Mutational analysis of an antibody Fv designed against a DUF2845 domain-containing protein

Target, a DUF2845 domain-containing protein from Pseudolysobacter antarcticus: MFTLSSAALADSIRIGNHLIATGDSAGHVIDLVGKPDRKSHAAKKKGETSGERWEYNRDHKTIVVTIRDGLVTTINQHAN

Starting Fv: VH: QVQLQETGGGLVQPGASMKLSCKASGFSLTDYNIYWVRQRPGQGLEWVAWISKLTGATDYNDKVKGRATITRDTSSNTAYLQMSSLTSEDTAVYYCARRRSTDVYWGQGTTVTVSS VL: DIVLTQTPLTLPVSPGQRATISCRASQSLLEYGYNDLQWYQQKPGQPPKLLVYWATKLQSGVPARFSGSGSGTDFTLTIHPVEPEDFATYFCQQDDYNRYTFGGGTKLEIK

This is the structural model for those sequences.
Amino acid sequence: MFTLSSAALADSIRIGNHLIATGDSAGHVIDLVGKPDRKSHAAKKKGETSGERWEYNRDHKTIVVTIRDGLVTTINQHAN
Amino acid sequence: QVQLQETGGGLVQPGASMKLSCKASGFSLTDYNIYWVRQRPGQGLEWVAWISKLTGATDYNDKVKGRATITRDTSSNTAYLQMSSLTSEDTAVYYCARRRSTDVYWGQGTTVTVSS
Amino acid sequence: DIVLTQTPLTLPVSPGQRATISCRASQSLLEYGYNDLQWYQQKPGQPPKLLVYWATKLQSGVPARFSGSGSGTDFTLTIHPVEPEDFATYFCQQDDYNRYTFGGGTKLEIK
């Protein structure tokens, strides 16, 4: 049985030796840490553009980066 | 010493069901997305199903949707593929695999033969 | 789903020569500056082995005689020089929101 752990919203996060922050371009994220392990569509709120959720799997955690208009808008971390 | 070992293959009759197992060793399956890919005799590769590490969300090839279920059991570190209403089109070697970024590892496969 | 069309189906070459295998996608695979296209090698009785990821990047441990190129819809795997151990079947593979498809394969055969 798998359940999601609590998420922690952040303005930035370190993945290995690389820092990813809100406002970074999607291309910069790819250049530093590679393509995501899973992409899904981000929930759209009124006034927001269409977005993507990028999941980066790591041991004991998953980092979720939301991309809108080619830019990082949110960063969440989920512990296993 | 990463390993994925598929079991549960064999001869089955048309219309029957099967359940394949994918036992993981040397890593925790809770750290990876897991997927199943099959290969019909003398033919190419066909993705069957996958399950998300984070949410447990699943997706299936349209050819198996409605009769296939991918699951995982963290206590045994094992993933499963169940399929029902088997036909000769389901005869294949079934591989499980893990993916995380460019870290891709495939098991050795288990053969399912559907014949009368 | 995105269709990947590989040519040729069978490619006879002699060891020491160049092999060129093509993969065409039914729509562009370019996303944010990278192409989500992989190349796999498969020998009889074995699972596929990843050779190239994101169209051009060589997987760790893969010999430098393998290279990938292309962008958008047209991609190429090149083997130069071909070694005896390279006779195998090669597949391209793409990922569209985790829905994977594979090319039909190209069998590299000794000429």

The site centers on target K35 to H41, a stretch rich in charged side chains. It extends to a helix bearing target A26 and I30, and to strands and loops bearing target E52, W54, N57 to T62 and I67. Antibody residues are marked HC (heavy chain) or LC (light chain) and numbered sequentially along each chain. All structures and binding outcomes here come from computation, and none from experiment. Each variant is compared with the parent, the best design so far.

The first variant combines HC T30N and S52D, where the threonine grazes target N80 and the serine rests against target R38. It scores below the parent and has no reliable modelled pose. An aspartate near target E55 may be repelled, but neither mutation is tested alone.

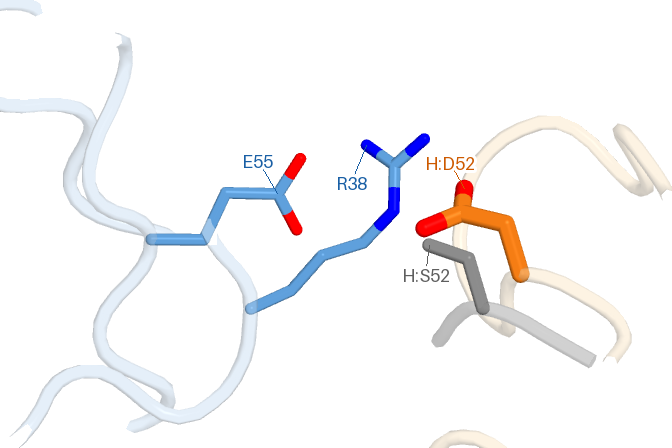
HC S52D near target R38 and E55, with the old side chain gray, the new one orange and target residues blue. Throughout, dashed lines are the polar contacts of just the one model drawn; the text counts only contacts that most of the models share.

HC N33I, T55S and T102N come together. HC N33 hydrogen-bonds to target N57 and the target D37 backbone, HC T55 brushes target R38, and HC T102 has no steady contact. Predicted binding is improved, and this variant becomes the parent. HC I33 lies against target D37, while HC S55 and N102 make no lasting contact. HC R99 and S101 gain hydrogen bonds to the backbone of target D37 and K35, respectively, and HC D31 loses both a bond to target H60 and its proximity to the like-charged target D59. The isoleucine may help seat CDR-H3, although the gain belongs to the set.

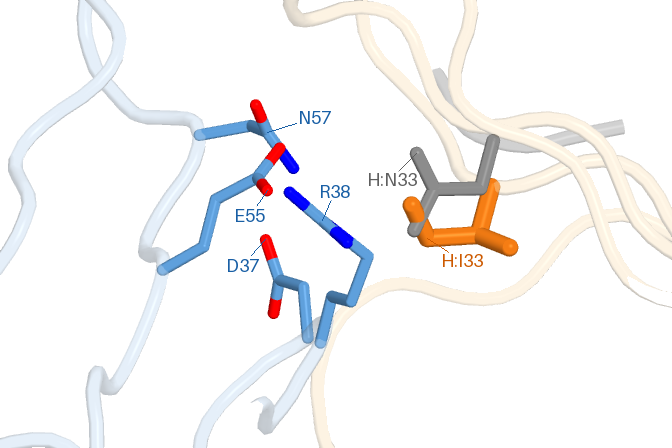
HC N33I among target D37, R38, E55 and N57.

LC Y97A removes a CDR-L3 ring that lies along target K39, S40 and H41, with a hydrogen bond to target E52. The mutation is predicted to impair binding severely, and no dependable pose emerges. Alanine presumably replaces neither the broad surface nor the polar tip.

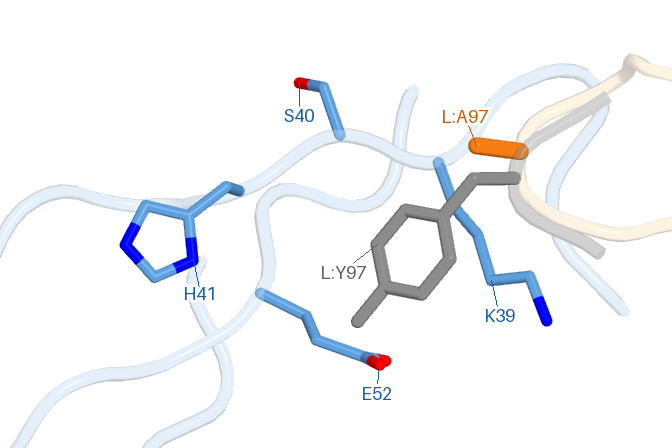
LC Y97A beside target K39, S40, H41 and E52.

LC Y97Q exchanges the same tyrosine for a flexible side chain that can form hydrogen bonds. It scores far below the parent, with its placement uncertain. Polarity alone appears insufficient, suggesting that the ring's shape and reach matter.

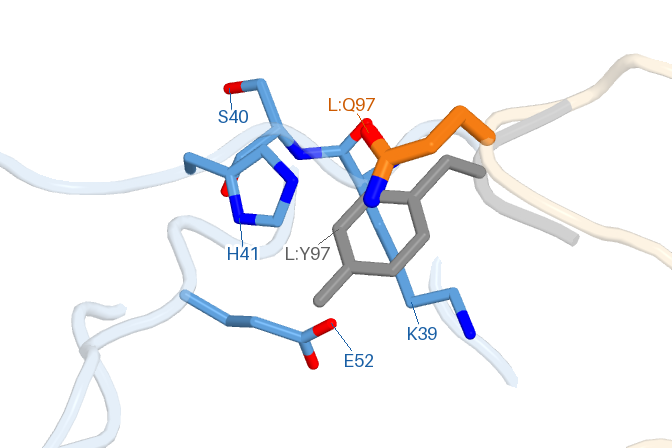
LC Y97Q beside target K39, S40, H41 and E52.

The next variant carries HC D31N, R100H and S101V. HC D31 skims target N57 and H60; in CDR-H3, HC R100 leans on target D37 and R58, and HC S101 hydrogen-bonds to target K35 and D37. Predicted binding is greatly reduced, without a trustworthy pose. Valine lacks the hydroxyl that bonds to the target K35 backbone, one possible cause among these changes.

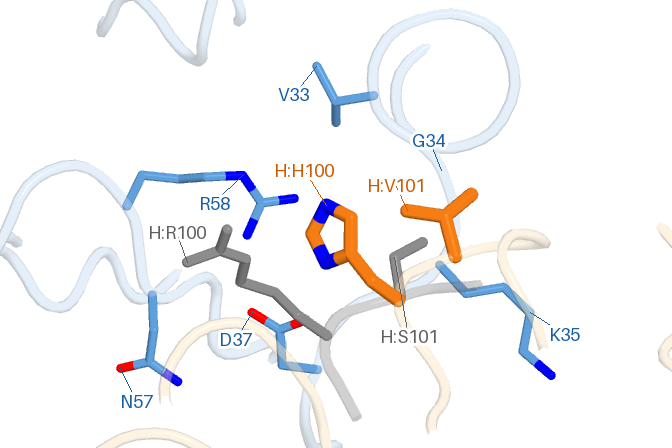
HC R100H and S101V near target K35, D37, N57 and R58.

In CDR-H2, HC K53F and A57D replace a lysine lying against target N57 and N80 and an alanine that just reaches target R38. The pair outperforms the parent in silico and is carried forward. HC D57 forms a salt bridge with target R38, whereas HC F53 has no steady partner. HC L54 shifts from target E55 and T62 to target H60, which HC T30 also meets. The new charge pair is the likeliest benefit, though it is not isolated.

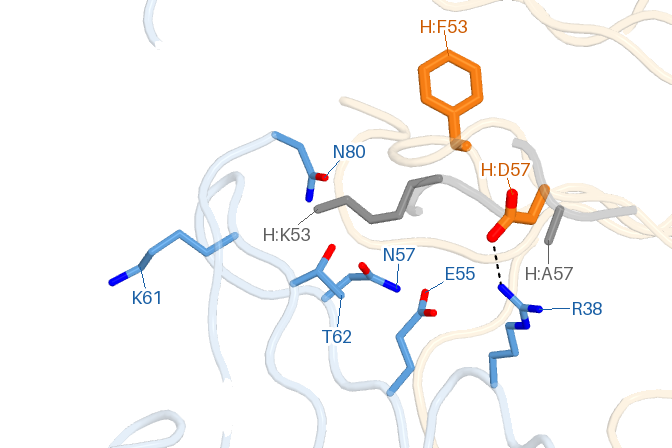
HC K53F and A57D with target R38, E55, N57 and N80.

HC I33H alters the CDR-H1 residue resting on target D37. It is predicted to diminish binding sharply, and the complex cannot be modelled with confidence. A rigid, polar ring may fit poorly in a space that accepts asparagine or isoleucine.

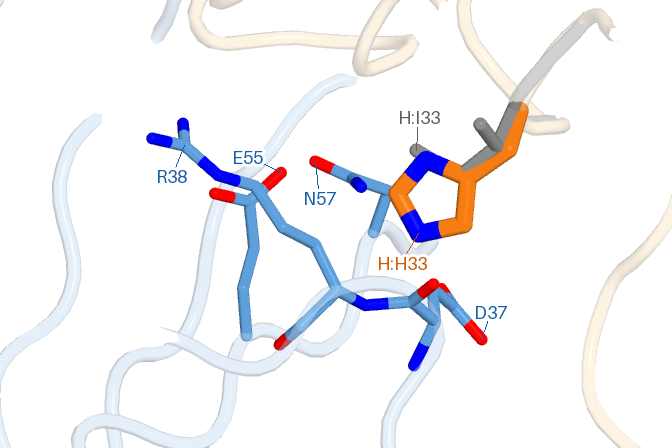
HC I33H, laid onto the parent's pose, near target D37, R38, E55 and N57.

LC E31G removes a CDR-L1 glutamate that forms a salt bridge with target K39. Predicted binding is essentially unchanged, and the parent stays. Glycine makes no steady contact, while HC D31 gains a bond to the target H60 backbone and LC Y97 settles against target E52. The salt bridge may contribute little, or these gains may offset its loss.

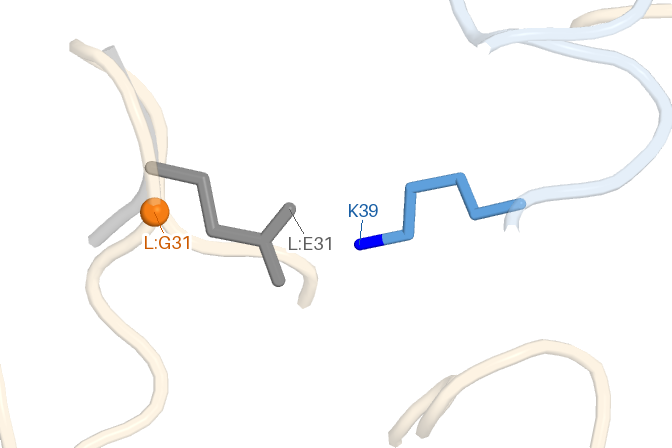
LC E31G opposite target K39.

HC I33L is combined with LC Y32D and D36G. The isoleucine touches target D37, the tyrosine covers target A26, W54, I67 and G70, and the aspartate pairs with target K35. This variant underperforms badly in silico and yields no credible pose. Placing a charge on a hydrophobic patch and deleting a salt bridge could both be costly, but their shares are unknown.

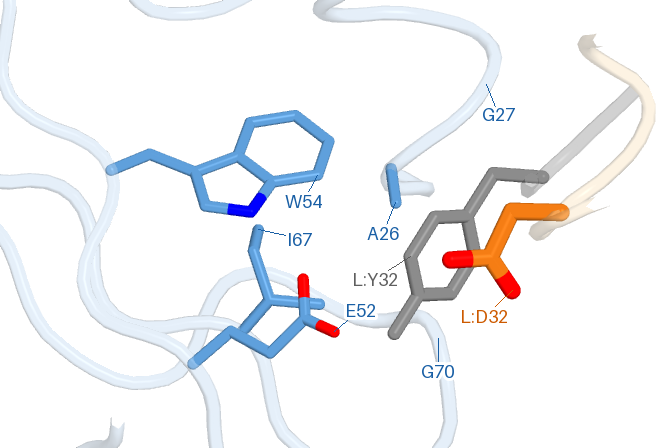
LC Y32D, laid onto the parent's pose, near target A26, W54, I67 and G70.

HC S52N lengthens a CDR-H2 side chain that now only grazes target N57. It is predicted to boost binding and joins the parent. HC N52 hydrogen-bonds to target N57, HC D31 gains bonds to target N57 and H60, and HC I33 reaches target R38. The neutral amide probably supplies reach that serine lacks, without the charge of the aspartate tried earlier.

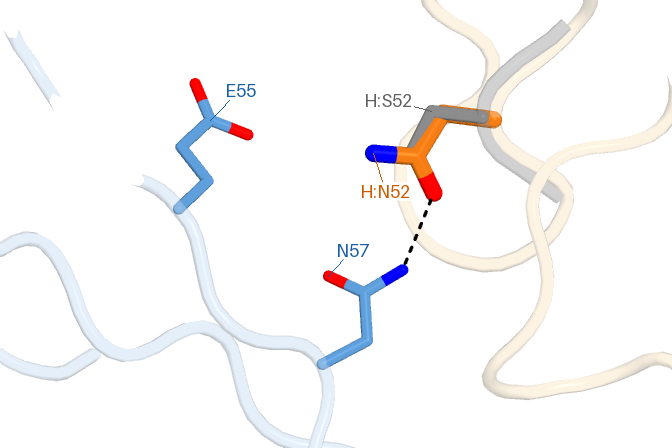
HC S52N beside target E55 and N57.

HC N52V and LC N98Y replace that asparagine and another in CDR-L3, which bonds to the backbone of target D37 and K39 and touches target R38. The variant scores far below the parent. HC V52 makes only glancing contacts, while LC Y98 lies over target D37 to K39 and bonds to the target P36 backbone instead. The added bulk apparently cannot compensate for the amides' hydrogen bonds, though either mutation could dominate.

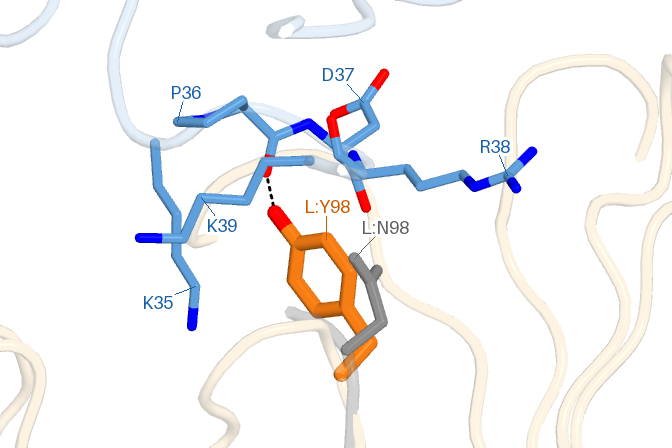
LC N98Y along target K35 to K39.

LC N98Y appears again, with LC Y34V and Y97H. In the parent, LC Y34 touches target I30 and bonds to target D31, and LC Y97 spans target K39 to H41. Predicted binding is strongly reduced. LC V34 keeps only the target I30 contact, LC H97 disengages, and LC Y98 bonds to the target backbone at P36, R38 and K39 but not D37. The lost LC Y97 contacts plausibly contribute, given the single mutations there.

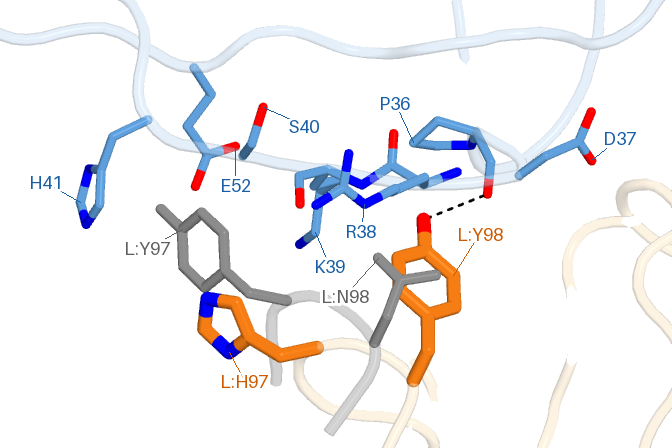
LC N98Y and Y97H along target P36 to H41 and E52.

HC S55T and R100Q change a serine at the edge of target N80 and an arginine lying against the like-charged target R58. The variant scores about level with the parent and is not retained. HC T55 remains peripheral. HC Q100 keeps the target R58 contact and bonds to the target N57 backbone, while HC D31 loses its bond to that residue, so gain and loss may cancel.

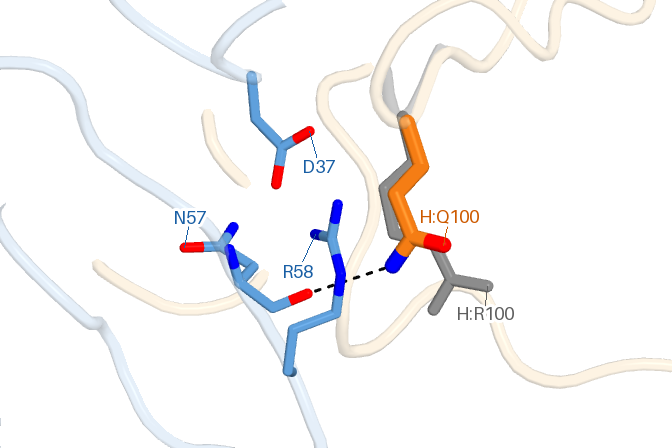
HC R100Q near target D37, N57 and R58.

HC T30P, HC W50S and LC Y32L alter contacts with target H60, target R38 and the patch around target W54, respectively. Together they are predicted to impair binding. HC P30 still meets target H60, but HC S50 loses contact and LC L32 reaches only target E52 and I67. New salt bridges, from HC D59 to target R38 and LC D36 to target K39, seemingly fail to make up for the lost aromatic surfaces.

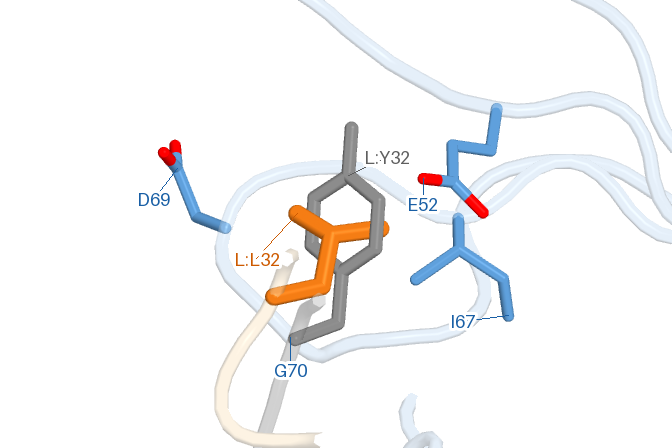
LC Y32L, with the parent laid onto the new pose, near target E52, I67, D69 and G70.

HC R100N, LC D95A and LC Y97S shorten side chains that engage target R58, K35 and K39 to H41, respectively. The variant underperforms by a wide margin in silico, leaving its pose unresolved. Loss of the tyrosine might suffice, so little can be inferred about the other mutations.

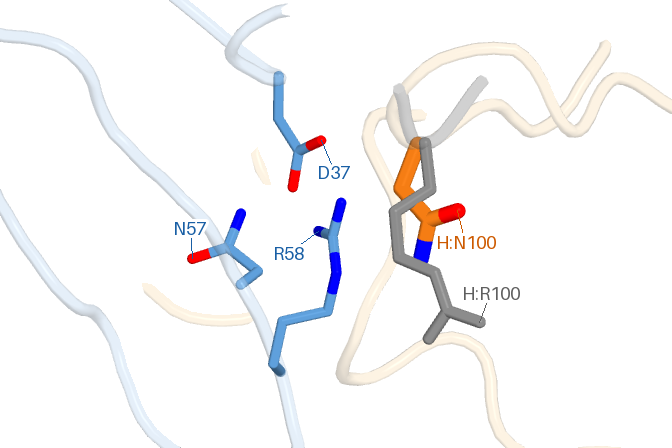
HC R100N near target D37, N57 and R58.

LC D95Y replaces only the CDR-L3 aspartate that forms a salt bridge with target K35. Predicted binding is greatly reduced. The tyrosine scarcely reaches the lysine, and HC D31 and I33 lose contacts with target N57 and R38. A compact negative charge seems important here, although the ring's bulk may also disturb the fit.

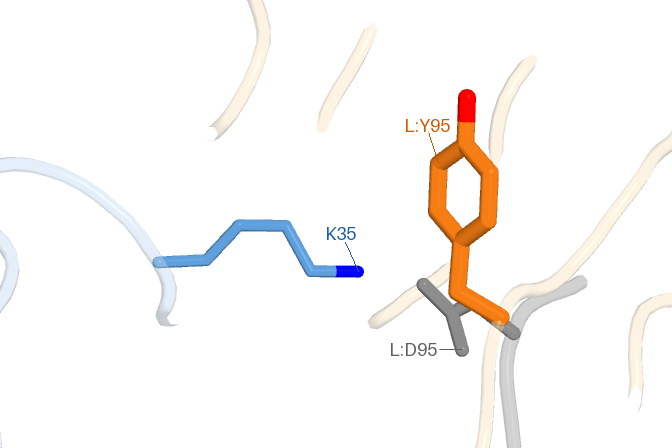
LC D95Y beside target K35.

In CDR-L2, LC W54E replaces a tryptophan resting on target I30 and K35. It scores about the same as the parent, which is kept. The glutamate only brushes those residues, forming no salt bridge, and LC Y34 loses its bond to target D31. The contacts do not explain why these losses are tolerated.

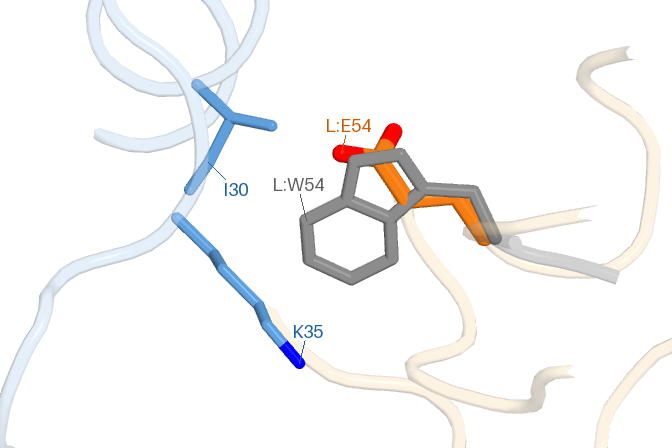
LC W54E beside target I30 and K35.

The best design carries HC N33I, S52N, K53F, T55S, A57D and T102N, with the light chain unchanged. It scores far above the starting Fv, and its interface is predicted with confidence.

Final Fv: VH: QVQLQETGGGLVQPGASMKLSCKASGFSLTDYIIYWVRQRPGQGLEWVAWINFLSGDTDYNDKVKGRATITRDTSSNTAYLQMSSLTSEDTAVYYCARRRSNDVYWGQGTTVTVSS VL: DIVLTQTPLTLPVSPGQRATISCRASQSLLEYGYNDLQWYQQKPGQPPKLLVYWATKLQSGVPARFSGSGSGTDFTLTIHPVEPEDFATYFCQQDDYNRYTFGGGTKLEIK

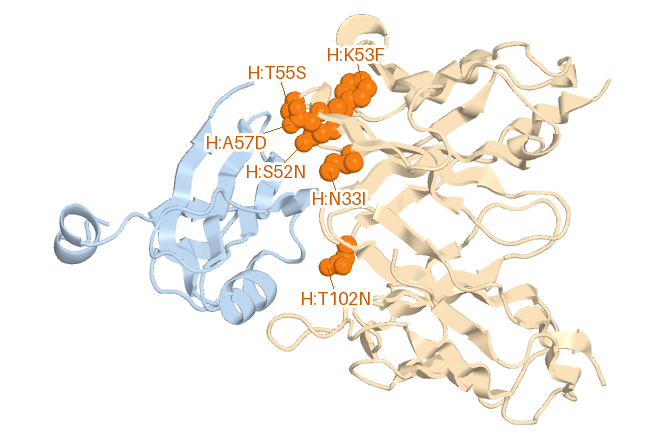
The final complex, with the target pale blue, the Fv pale orange and side chains that differ from the start as orange spheres.

The predictions favor a binder that grips target K35 to H41 through charge, shape and backbone hydrogen bonds. Single mutations give the clearest support to tyrosine at LC 97, aspartate at LC 95 facing target K35, and, beside this stretch, asparagine at HC 52 facing target N57. They also favor isoleucine over histidine at HC 33. Combined mutations suggest, less firmly, aromatic rings at LC 32 on the hydrophobic patch and HC 50 on target R38, acids at LC 36 and HC 57 for target K35 and R38, and small polar residues at LC 98 and HC 101 for the target backbone.

LC 31, LC 54, HC 55 and HC 100 tolerate at least one substitution. The predictions disfavor replacing LC Y97, putting a neutral ring at LC 95 and, more tentatively, charging the hydrophobic patch or trading well-placed amides for hydrophobic bulk.